Researcher: A lysine stands among aspartates and hydrophobic side chains on a helical face of our target, the CHASE3 domain-containing protein from Cytobacillus praedii.

The target sequence is: MTGTPVCWTKMFKSFLSFKDFKEDLMIESDGIRGYLLSGDSIYLTDYDMARKRLHQRIEELMKTTVDNDAKQIVTELRNLHTNFEDISDSAIKFKITNNEAS

The starting nanobody is: QVQLVESGGGLAKPGGSLRLSCVATGTLSDRNPMGWYRQAPGKDRELVAEIARGGSTKYADSVKGRFTISRDDAKNAVYLQMSDLKSEDTAVYYCNIDDITISGGRATYDNYWGQGTRVTVSS

A model of the two together, with the target as the first chain:
Amino acid sequence: MTGTPVCWTKMFKSFLSFKDFKEDLMIESDGIRGYLLSGDSIYLTDYDMARKRLHQRIEELMKTTVDNDAKQIVTELRNLHTNFEDISDSAIKFKITNNEAS
Amino acid sequence: QVQLVESGGGLAKPGGSLRLSCVATGTLSDRNPMGWYRQAPGKDRELVAEIARGGSTKYADSVKGRFTISRDDAKNAVYLQMSDLKSEDTAVYYCNIDDITISGGRATYDNYWGQGTRVTVSS
Repeated sequence: MTGTPVCWTKMFKSFLSFKDFKEDLMIESDGIRGYLLSGDSIYLTDYDMARKRLHQRIEELMKTTVDNDAKQIVTELRNLHTNFEDISDSAIKFKITNNEAS
Repeated sequence: QVQLVESGGGLAKPGGSLRLSCVATGTLSDRNPMGWYRQAPGKDRELVAEIARGGSTKYADSVKGRFTISRDDAKNAVYLQMSDLKSEDTAVYYCNIDDITISGGRATYDNYWGQGTRVTVSS
């Protein structure tokens, strides 16, 4: 065995995925906050697109992550995002129903 | 439009088990929390369990550890596994789906309910 190119590649992929995940979380979070505060459609669009990208990234990480410790981290990130989506769903529902009830 | 069909209710003894099923017909968005509510005679309808599309769950305190909610997105179905049933669980159980659609920078909301399935727990 002449080296560990799998380890280097795995570490590089994990770093890129983590940065991409963090960026989309920020776009998602800023989008939902902007929408809830202003009702502006651009914020809701940003939120929904980032949310969908996060789903795709998480699923890709689950499929490609083979290390058990790393897979546990990905599972925890998925759970955190799911909780955020649940809160966001409740807030969107509340905003929609309050506007219609006016 | 979307219709919900519940099944699996019936008579059980204390300590017994039942499994409720709810199947939705029609097209749902990708944001559809699904849930079970119940209403005992003379009481208000209360949340029993809710599950988001991503699998996050929420339970009423009275059923934690005894009931398990799950979903099958390929079948547009939600299930409630009820274990260690008690007489206090006697009620009509209703399936509920909230469907939030985001398109063109707008969010819309539709709320669907089933007809209910009766659960009776008696000694």

How does it sit?

Modeller: These structures and binding effects are plausible, but all are computed and none is measured. Numbering runs sequentially along each chain, and mutations are always in the binder. The lysine is target K93, which forms a salt bridge with binder D98. CDR3 also lies against target L44, Y47 and I96, while binder D30 in CDR1 pairs with target R51.

Researcher: What happens with R to I at position 31 and A to F at position 52?

Modeller: Predicted affinity is higher, and this candidate becomes the current lead. Binder R31 gives up a hydrogen bond to target Y47 and a salt bridge with D89, but also escapes the like charge of target R51. I31 makes no lasting contact. In CDR2, F52 rests against target D86, which alanine only grazed, and binder N32 gains hydrogen bonds to D86 and D89. Either mutation could be responsible.

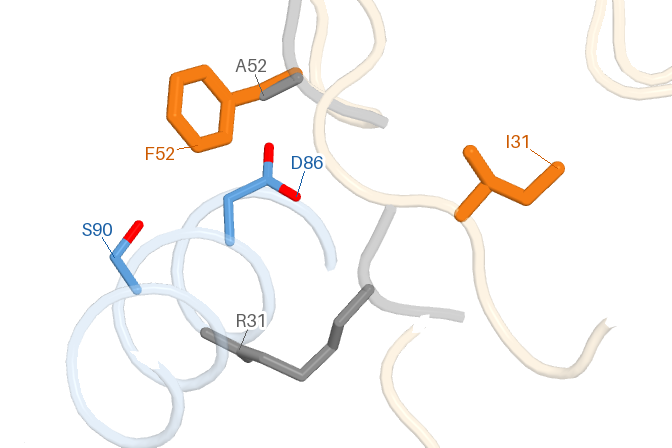
R to I at position 31 and A to F at position 52 near target D86 and S90, with the old binder laid onto the new pose (old side chains gray, new orange, target blue). In every panel, a dashed line is a polar contact in that particular model; the text goes by what most predictions agree on, which may be fewer bonds.

Researcher: And P to I at position 33, S to F at position 56 and A to L at position 107?

Modeller: Together they are predicted to boost binding, and all carry forward. Positions 33 and 56 previously had no stable contact. Now I33 meets target D89 and K93, and F56 lies against D86, hydrogen-bonding to it through the backbone. In CDR3, L107 reaches target Y35, L44 and I96, plausibly filling a hydrophobic patch that alanine only brushed. Binder E50 also gains a salt bridge with K93, though N32 loses its bond to D86.

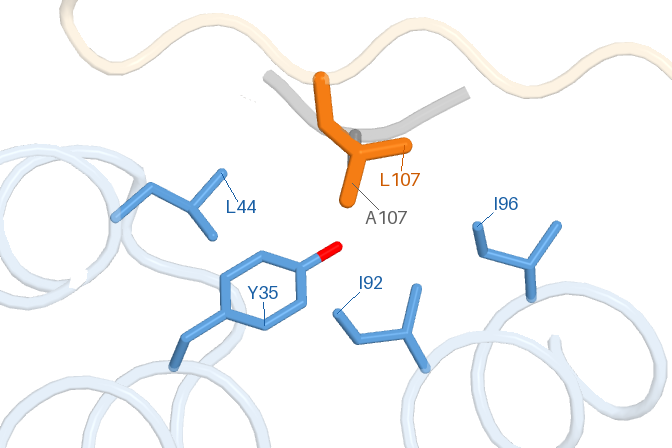
A to L at position 107, with target Y35, L44, I92 and I96.

Researcher: What about F to M at position 52, N to G at position 96 and Y to F at position 109?

Modeller: Predicted affinity is far lower, so the current lead stays. This candidate has no reliable placement, leaving only the old contacts to reason from. Methionine removes the ring lying across target D86, D89 and S90. Glycine may loosen the base of CDR3, and position 109, beside target I96, loses its hydroxyl.

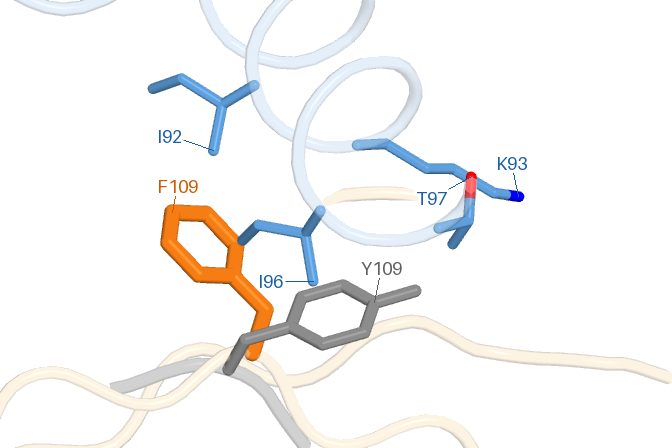
Y to F at position 109, laid onto the earlier pose near target K93, I96 and T97.

Researcher: How do I to N at position 100 and G to E at position 105 fare?

Modeller: They are predicted to diminish binding sharply, and the pose becomes uncertain. Binder I100 sits against target D89 and I92, where a polar amide may cover the surface poorly. Glutamate adds charge and bulk to a loop that skims target S41, L44 and T45.

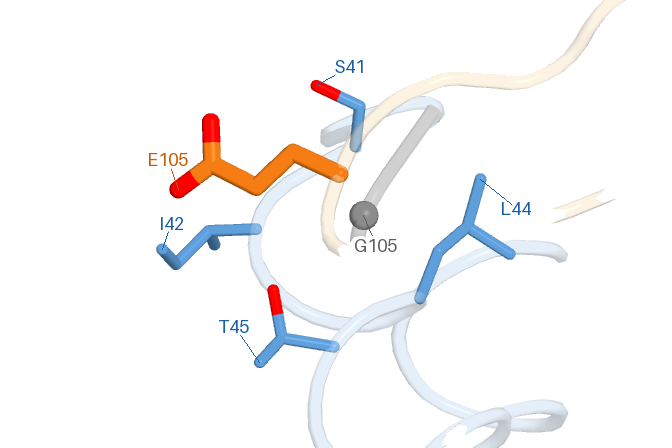
G to E at position 105, with target S41, L44 and T45.

Researcher: Take F to Y at position 52, I to K at position 102 and G to S at position 105.

Modeller: Predicted affinity is much lower than the current lead's, with no trustworthy pose. Binder I102 nestles against target L44, Y47 and D48, so lysine may put a charge on a largely nonpolar surface. The added hydroxyls at 52 and 105 look milder, but cannot be cleared of blame.

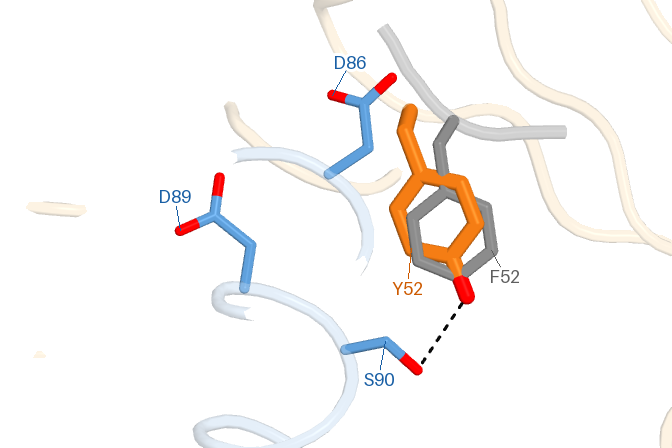
F to Y at position 52, with target D86, D89 and S90.

Researcher: What follows from N to E at position 32, F to L at position 52 and L to F at position 107?

Modeller: These are predicted to diminish binding greatly, and the docking is unresolved. Binder N32 hydrogen-bonds to target D89, which would probably repel glutamate. Position 52 loses its flat ring, while a ring at 107 may crowd target Y35 and L44.

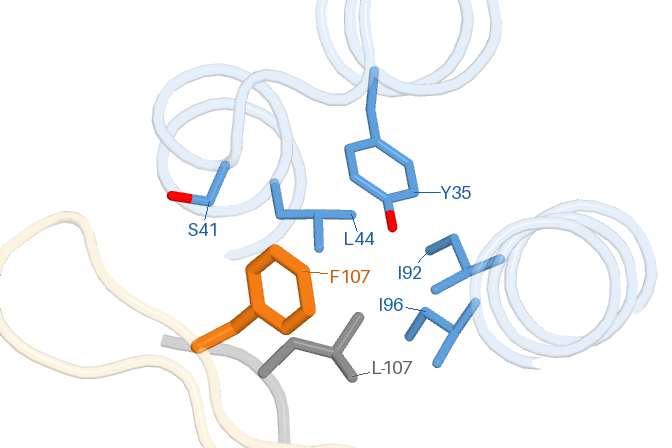
L to F at position 107, with target Y35, L44 and I96.

Researcher: And F to M at position 52, R to I at position 53 and Y to E at position 109?

Modeller: Predicted affinity is far lower, without a dependable pose. Besides losing the F52 ring, the binder loses a positive charge at the edge of target D86. Glutamate at 109 also seems a poor partner for the hydrophobic target I96.

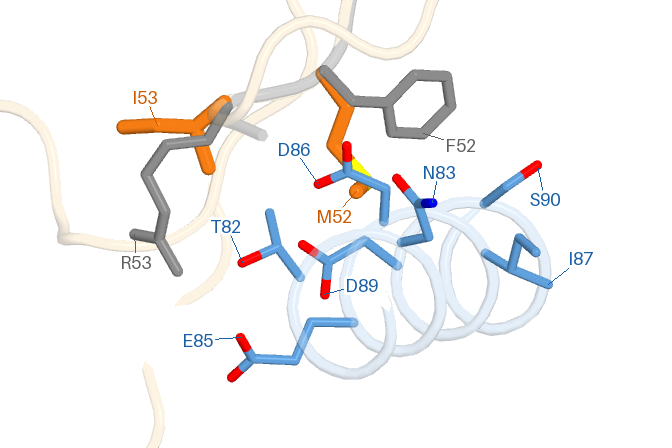
F to M at position 52 and R to I at position 53, laid onto the earlier pose near target D86, D89 and S90.

Researcher: Consider G to K at position 54, F to K at position 56, I to K at position 100 and L to F at position 107.

Modeller: The set is predicted to diminish binding severely, and no convincing complex emerges. Lysines might seem to suit target D86 and D89, but binder positions 54 and 56 already bond to D86 through their backbone, which a side chain at 54 could distort. K100 would also bring charge against target I92, and F107 may again be too bulky.

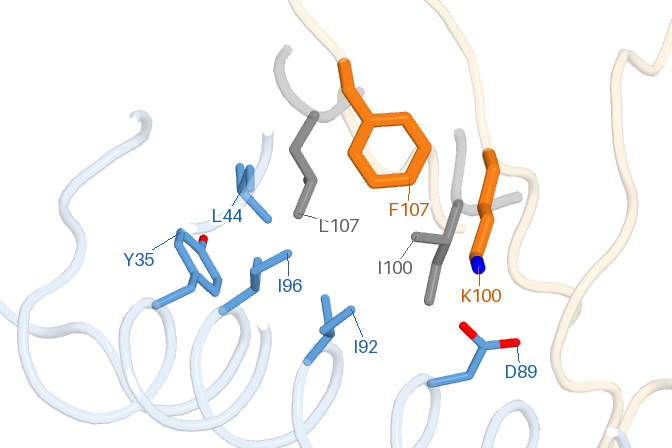
L to F at position 107 and I to K at position 100, laid onto the earlier pose near target Y35, L44, D89 and I92.

Researcher: What of I to L at position 33, I to D at position 100, I to V at position 102 and G to Y at position 104?

Modeller: Predicted affinity is much lower, and the binder's position is unclear. Aspartate at 100 would face target D89, a likely repulsion. Valine offers less surface to target L44 and Y47, leucine reshapes the contact with K93, and tyrosine adds bulk near T45 and D48.

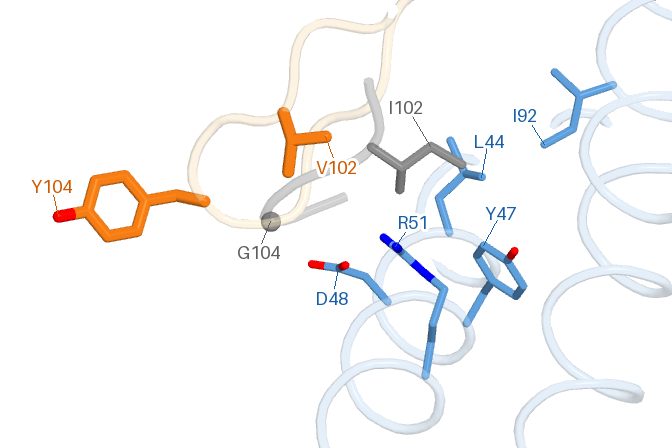
I to V at position 102 and G to Y at position 104, laid onto the earlier pose near target L44, Y47 and D48.

Researcher: How about N to G at position 32, G to P at position 104 and G to F at position 105?

Modeller: This is predicted to diminish binding heavily, with no settled pose. Glycine removes the amide that bonds to target D89. Proline and phenylalanine may also bend the CDR3 tip out of its path past target T45.

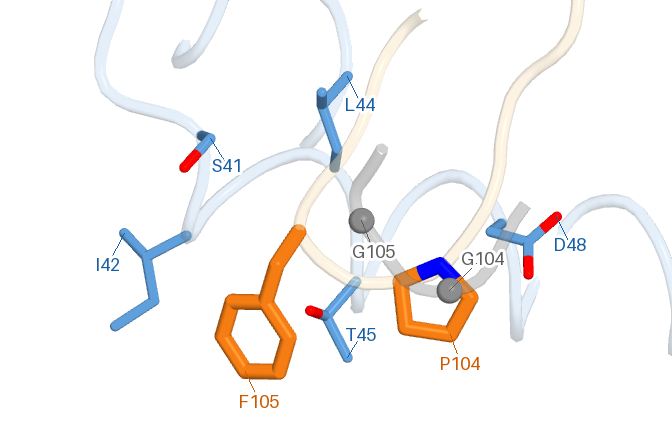
G to P at position 104 and G to F at position 105, with target S41, L44, T45 and D48.

Researcher: Now R to M at position 53, G to K at position 54, G to P at position 55 and F to V at position 56?

Modeller: Predicted affinity is far lower, and the placement is doubtful. In the current lead, binder residues 54 to 56 all make backbone hydrogen bonds to target D86. Proline has no amide hydrogen to donate, and replacing both glycines probably disrupts this turn.

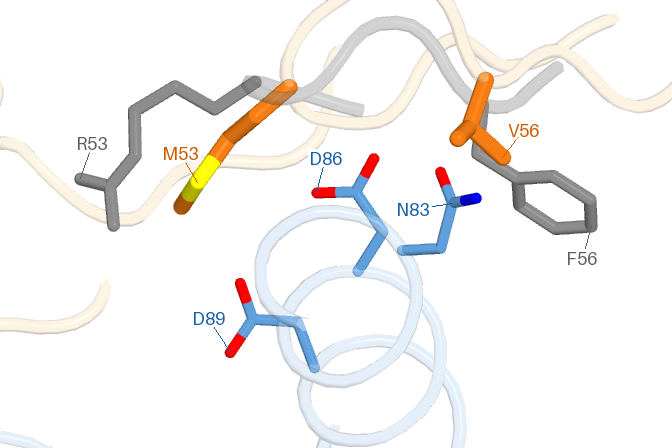
R to M at position 53 and F to V at position 56, laid onto the earlier pose near target N83, D86 and D89.

Researcher: What do F to G at position 52, F to R at position 56 and R to D at position 106 do?

Modeller: They are predicted to diminish binding, so the current lead stands. Binder R56 keeps the backbone bond to target D86 and reaches I87, while D106 newly brushes target S41. But G52 only grazes D86, giving up D89 and S90, and binder K58 loses its hydrogen bond to S90. The missing ring is a likely cost, although a pose survives without it.

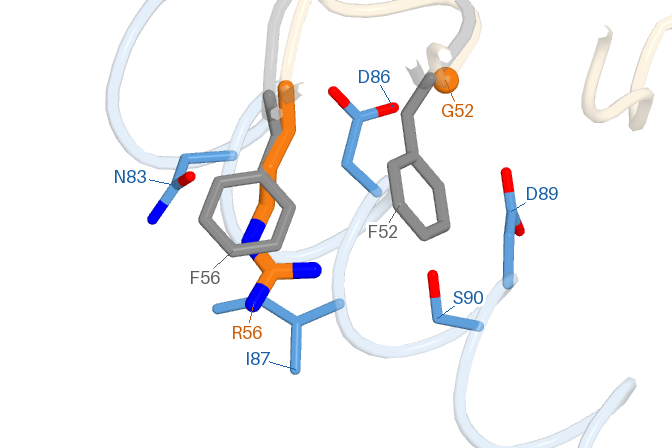
F to G at position 52 and F to R at position 56, with target D86, I87, D89 and S90.

Researcher: And N to S at position 32, I to F at position 33, F to L at position 52 and S to Y at position 103?

Modeller: Predicted affinity is much lower, and the complex is poorly defined. The first three residues all touch target D89 in the current lead, so reshaping them together may spoil that fit. Tyrosine adds bulk where serine just skims target D48.

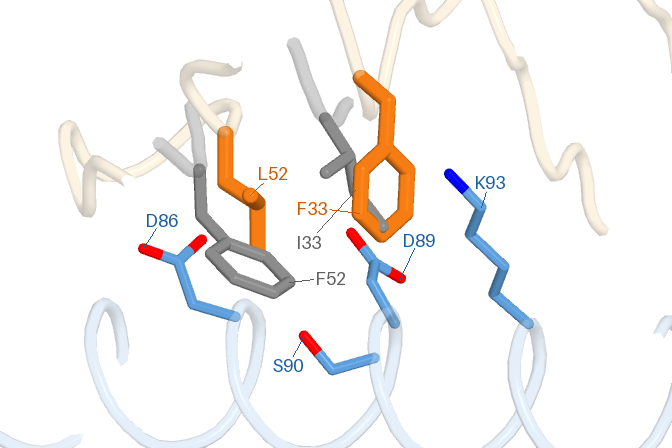
I to F at position 33 and F to L at position 52, with target D86, D89, S90 and K93.

Researcher: What comes of F to H at position 56, K to S at position 58, I to F at position 100 and L to I at position 107?

Modeller: Predicted affinity is lower, and none is kept. Binder H56 preserves the contacts with target D86, and F100 adds K93 to its neighbours. However, S58 loses the hydrogen bond to target S90, and binder E50 loses its salt bridge. I107 holds only target L44, letting go of Y35 and I96, which suggests that side-chain shape matters here.

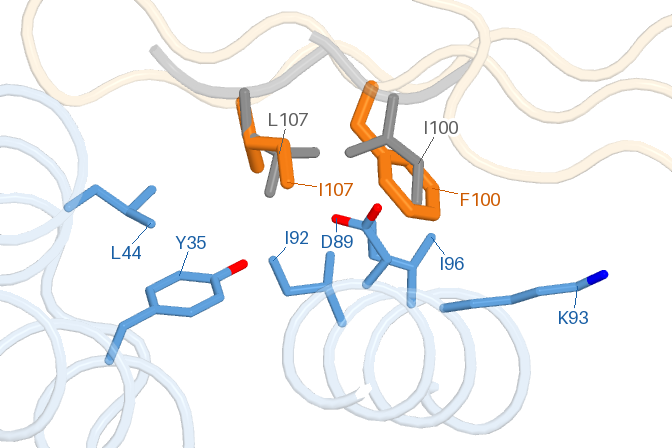
I to F at position 100 and L to I at position 107, with target Y35, L44, D89, I92, K93 and I96.

Researcher: How about F to L at position 56, G to E at position 104, R to S at position 106 and N to S at position 111?

Modeller: The combination is predicted to boost binding and becomes the current lead. Binder L56 keeps the contacts with target D86, and E104, like the glycine, only skims T45 and D48. S106 now brushes target L44, position 111 still has no regular partner, and binder Y109 regains contact with K93. These small shifts do not clearly explain the gain.

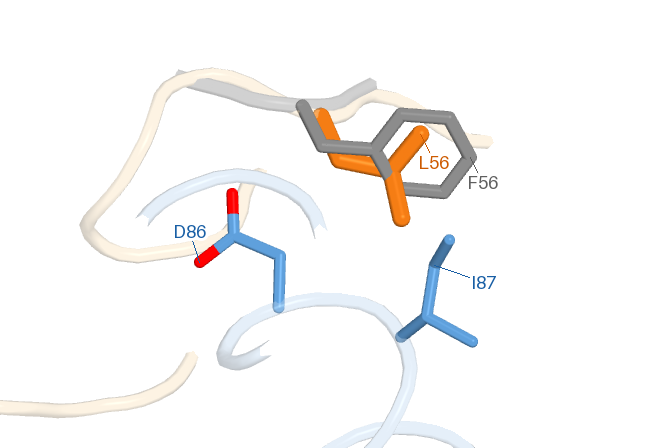
F to L at position 56, with target D86 and I87.

Researcher: And R to K at position 53 with L to S at position 107?

Modeller: The pair is predicted to diminish binding, and the current lead is retained. Binder K53 grazes target D86, without arginine's close approach to the like charge of target R51. S107 hydrogen-bonds to target S41, and binder G105 to T45. Yet the leucine's contacts with target Y35, L44 and I92 vanish, and packing against D89 and K93 thins. The new polar bonds apparently cannot replace that buried surface.

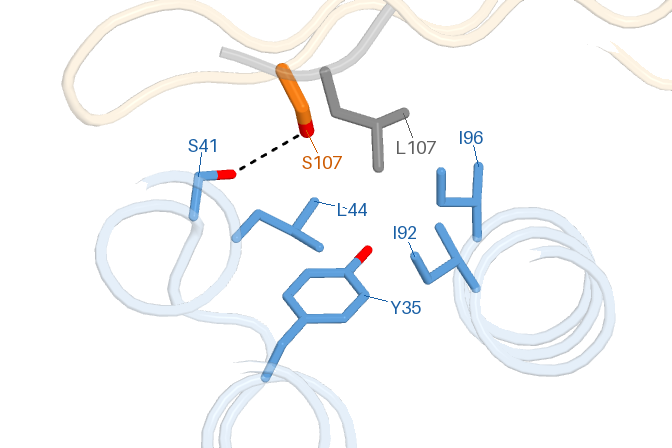
L to S at position 107, with target Y35, S41, L44 and I92.

Researcher: Which candidate is best overall?

Modeller: The current lead, carrying I31, I33, F52, L56, E104, S106, L107 and S111. Its predicted affinity is far higher than the start's, and its interface is confidently modelled.

Its sequence is: QVQLVESGGGLAKPGGSLRLSCVATGTLSDINIMGWYRQAPGKDRELVAEIFRGGLTKYADSVKGRFTISRDDAKNAVYLQMSDLKSEDTAVYYCNIDDITISEGSLTYDSYWGQGTRVTVSS

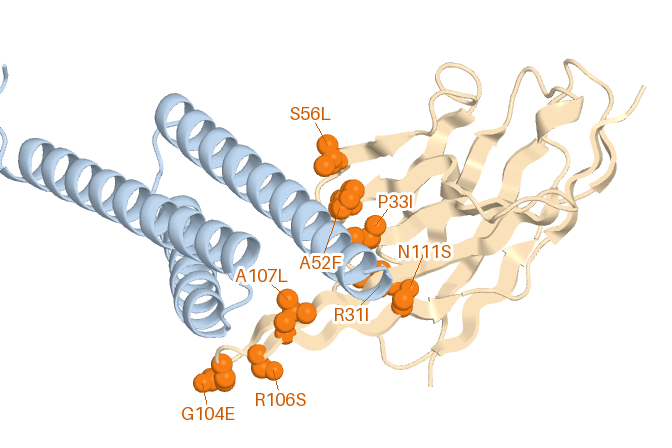
The final complex, with the target pale blue, the binder pale orange and side chains that differ from the start as orange spheres.

Researcher: So what does this target want from a binder?

Modeller: The predictions favor hydrophobic CDR3 side chains, I100, I102 and L107, over target Y35, L44, Y47 and I92, with binder Y109 against K93 and I96. Target K93 takes acidic partners, binder E50 and D98, plus a hydrogen bond from framework Y37 and packing from I33. Binder F52 spreads a ring across target D86, D89 and S90, while N32 bonds to D89 and K58 to S90. Target D86 takes backbone bonds from binder G54, G55 and position 56, where several side chains preserve the bond.

The predictions disfavor charged or polar replacements at binder positions 100, 102 and 107, acids facing target D89, replacing F52, and losing glycine at 54, 55 or 105. Every candidate changes several residues at once, so each of these preferences remains an inference.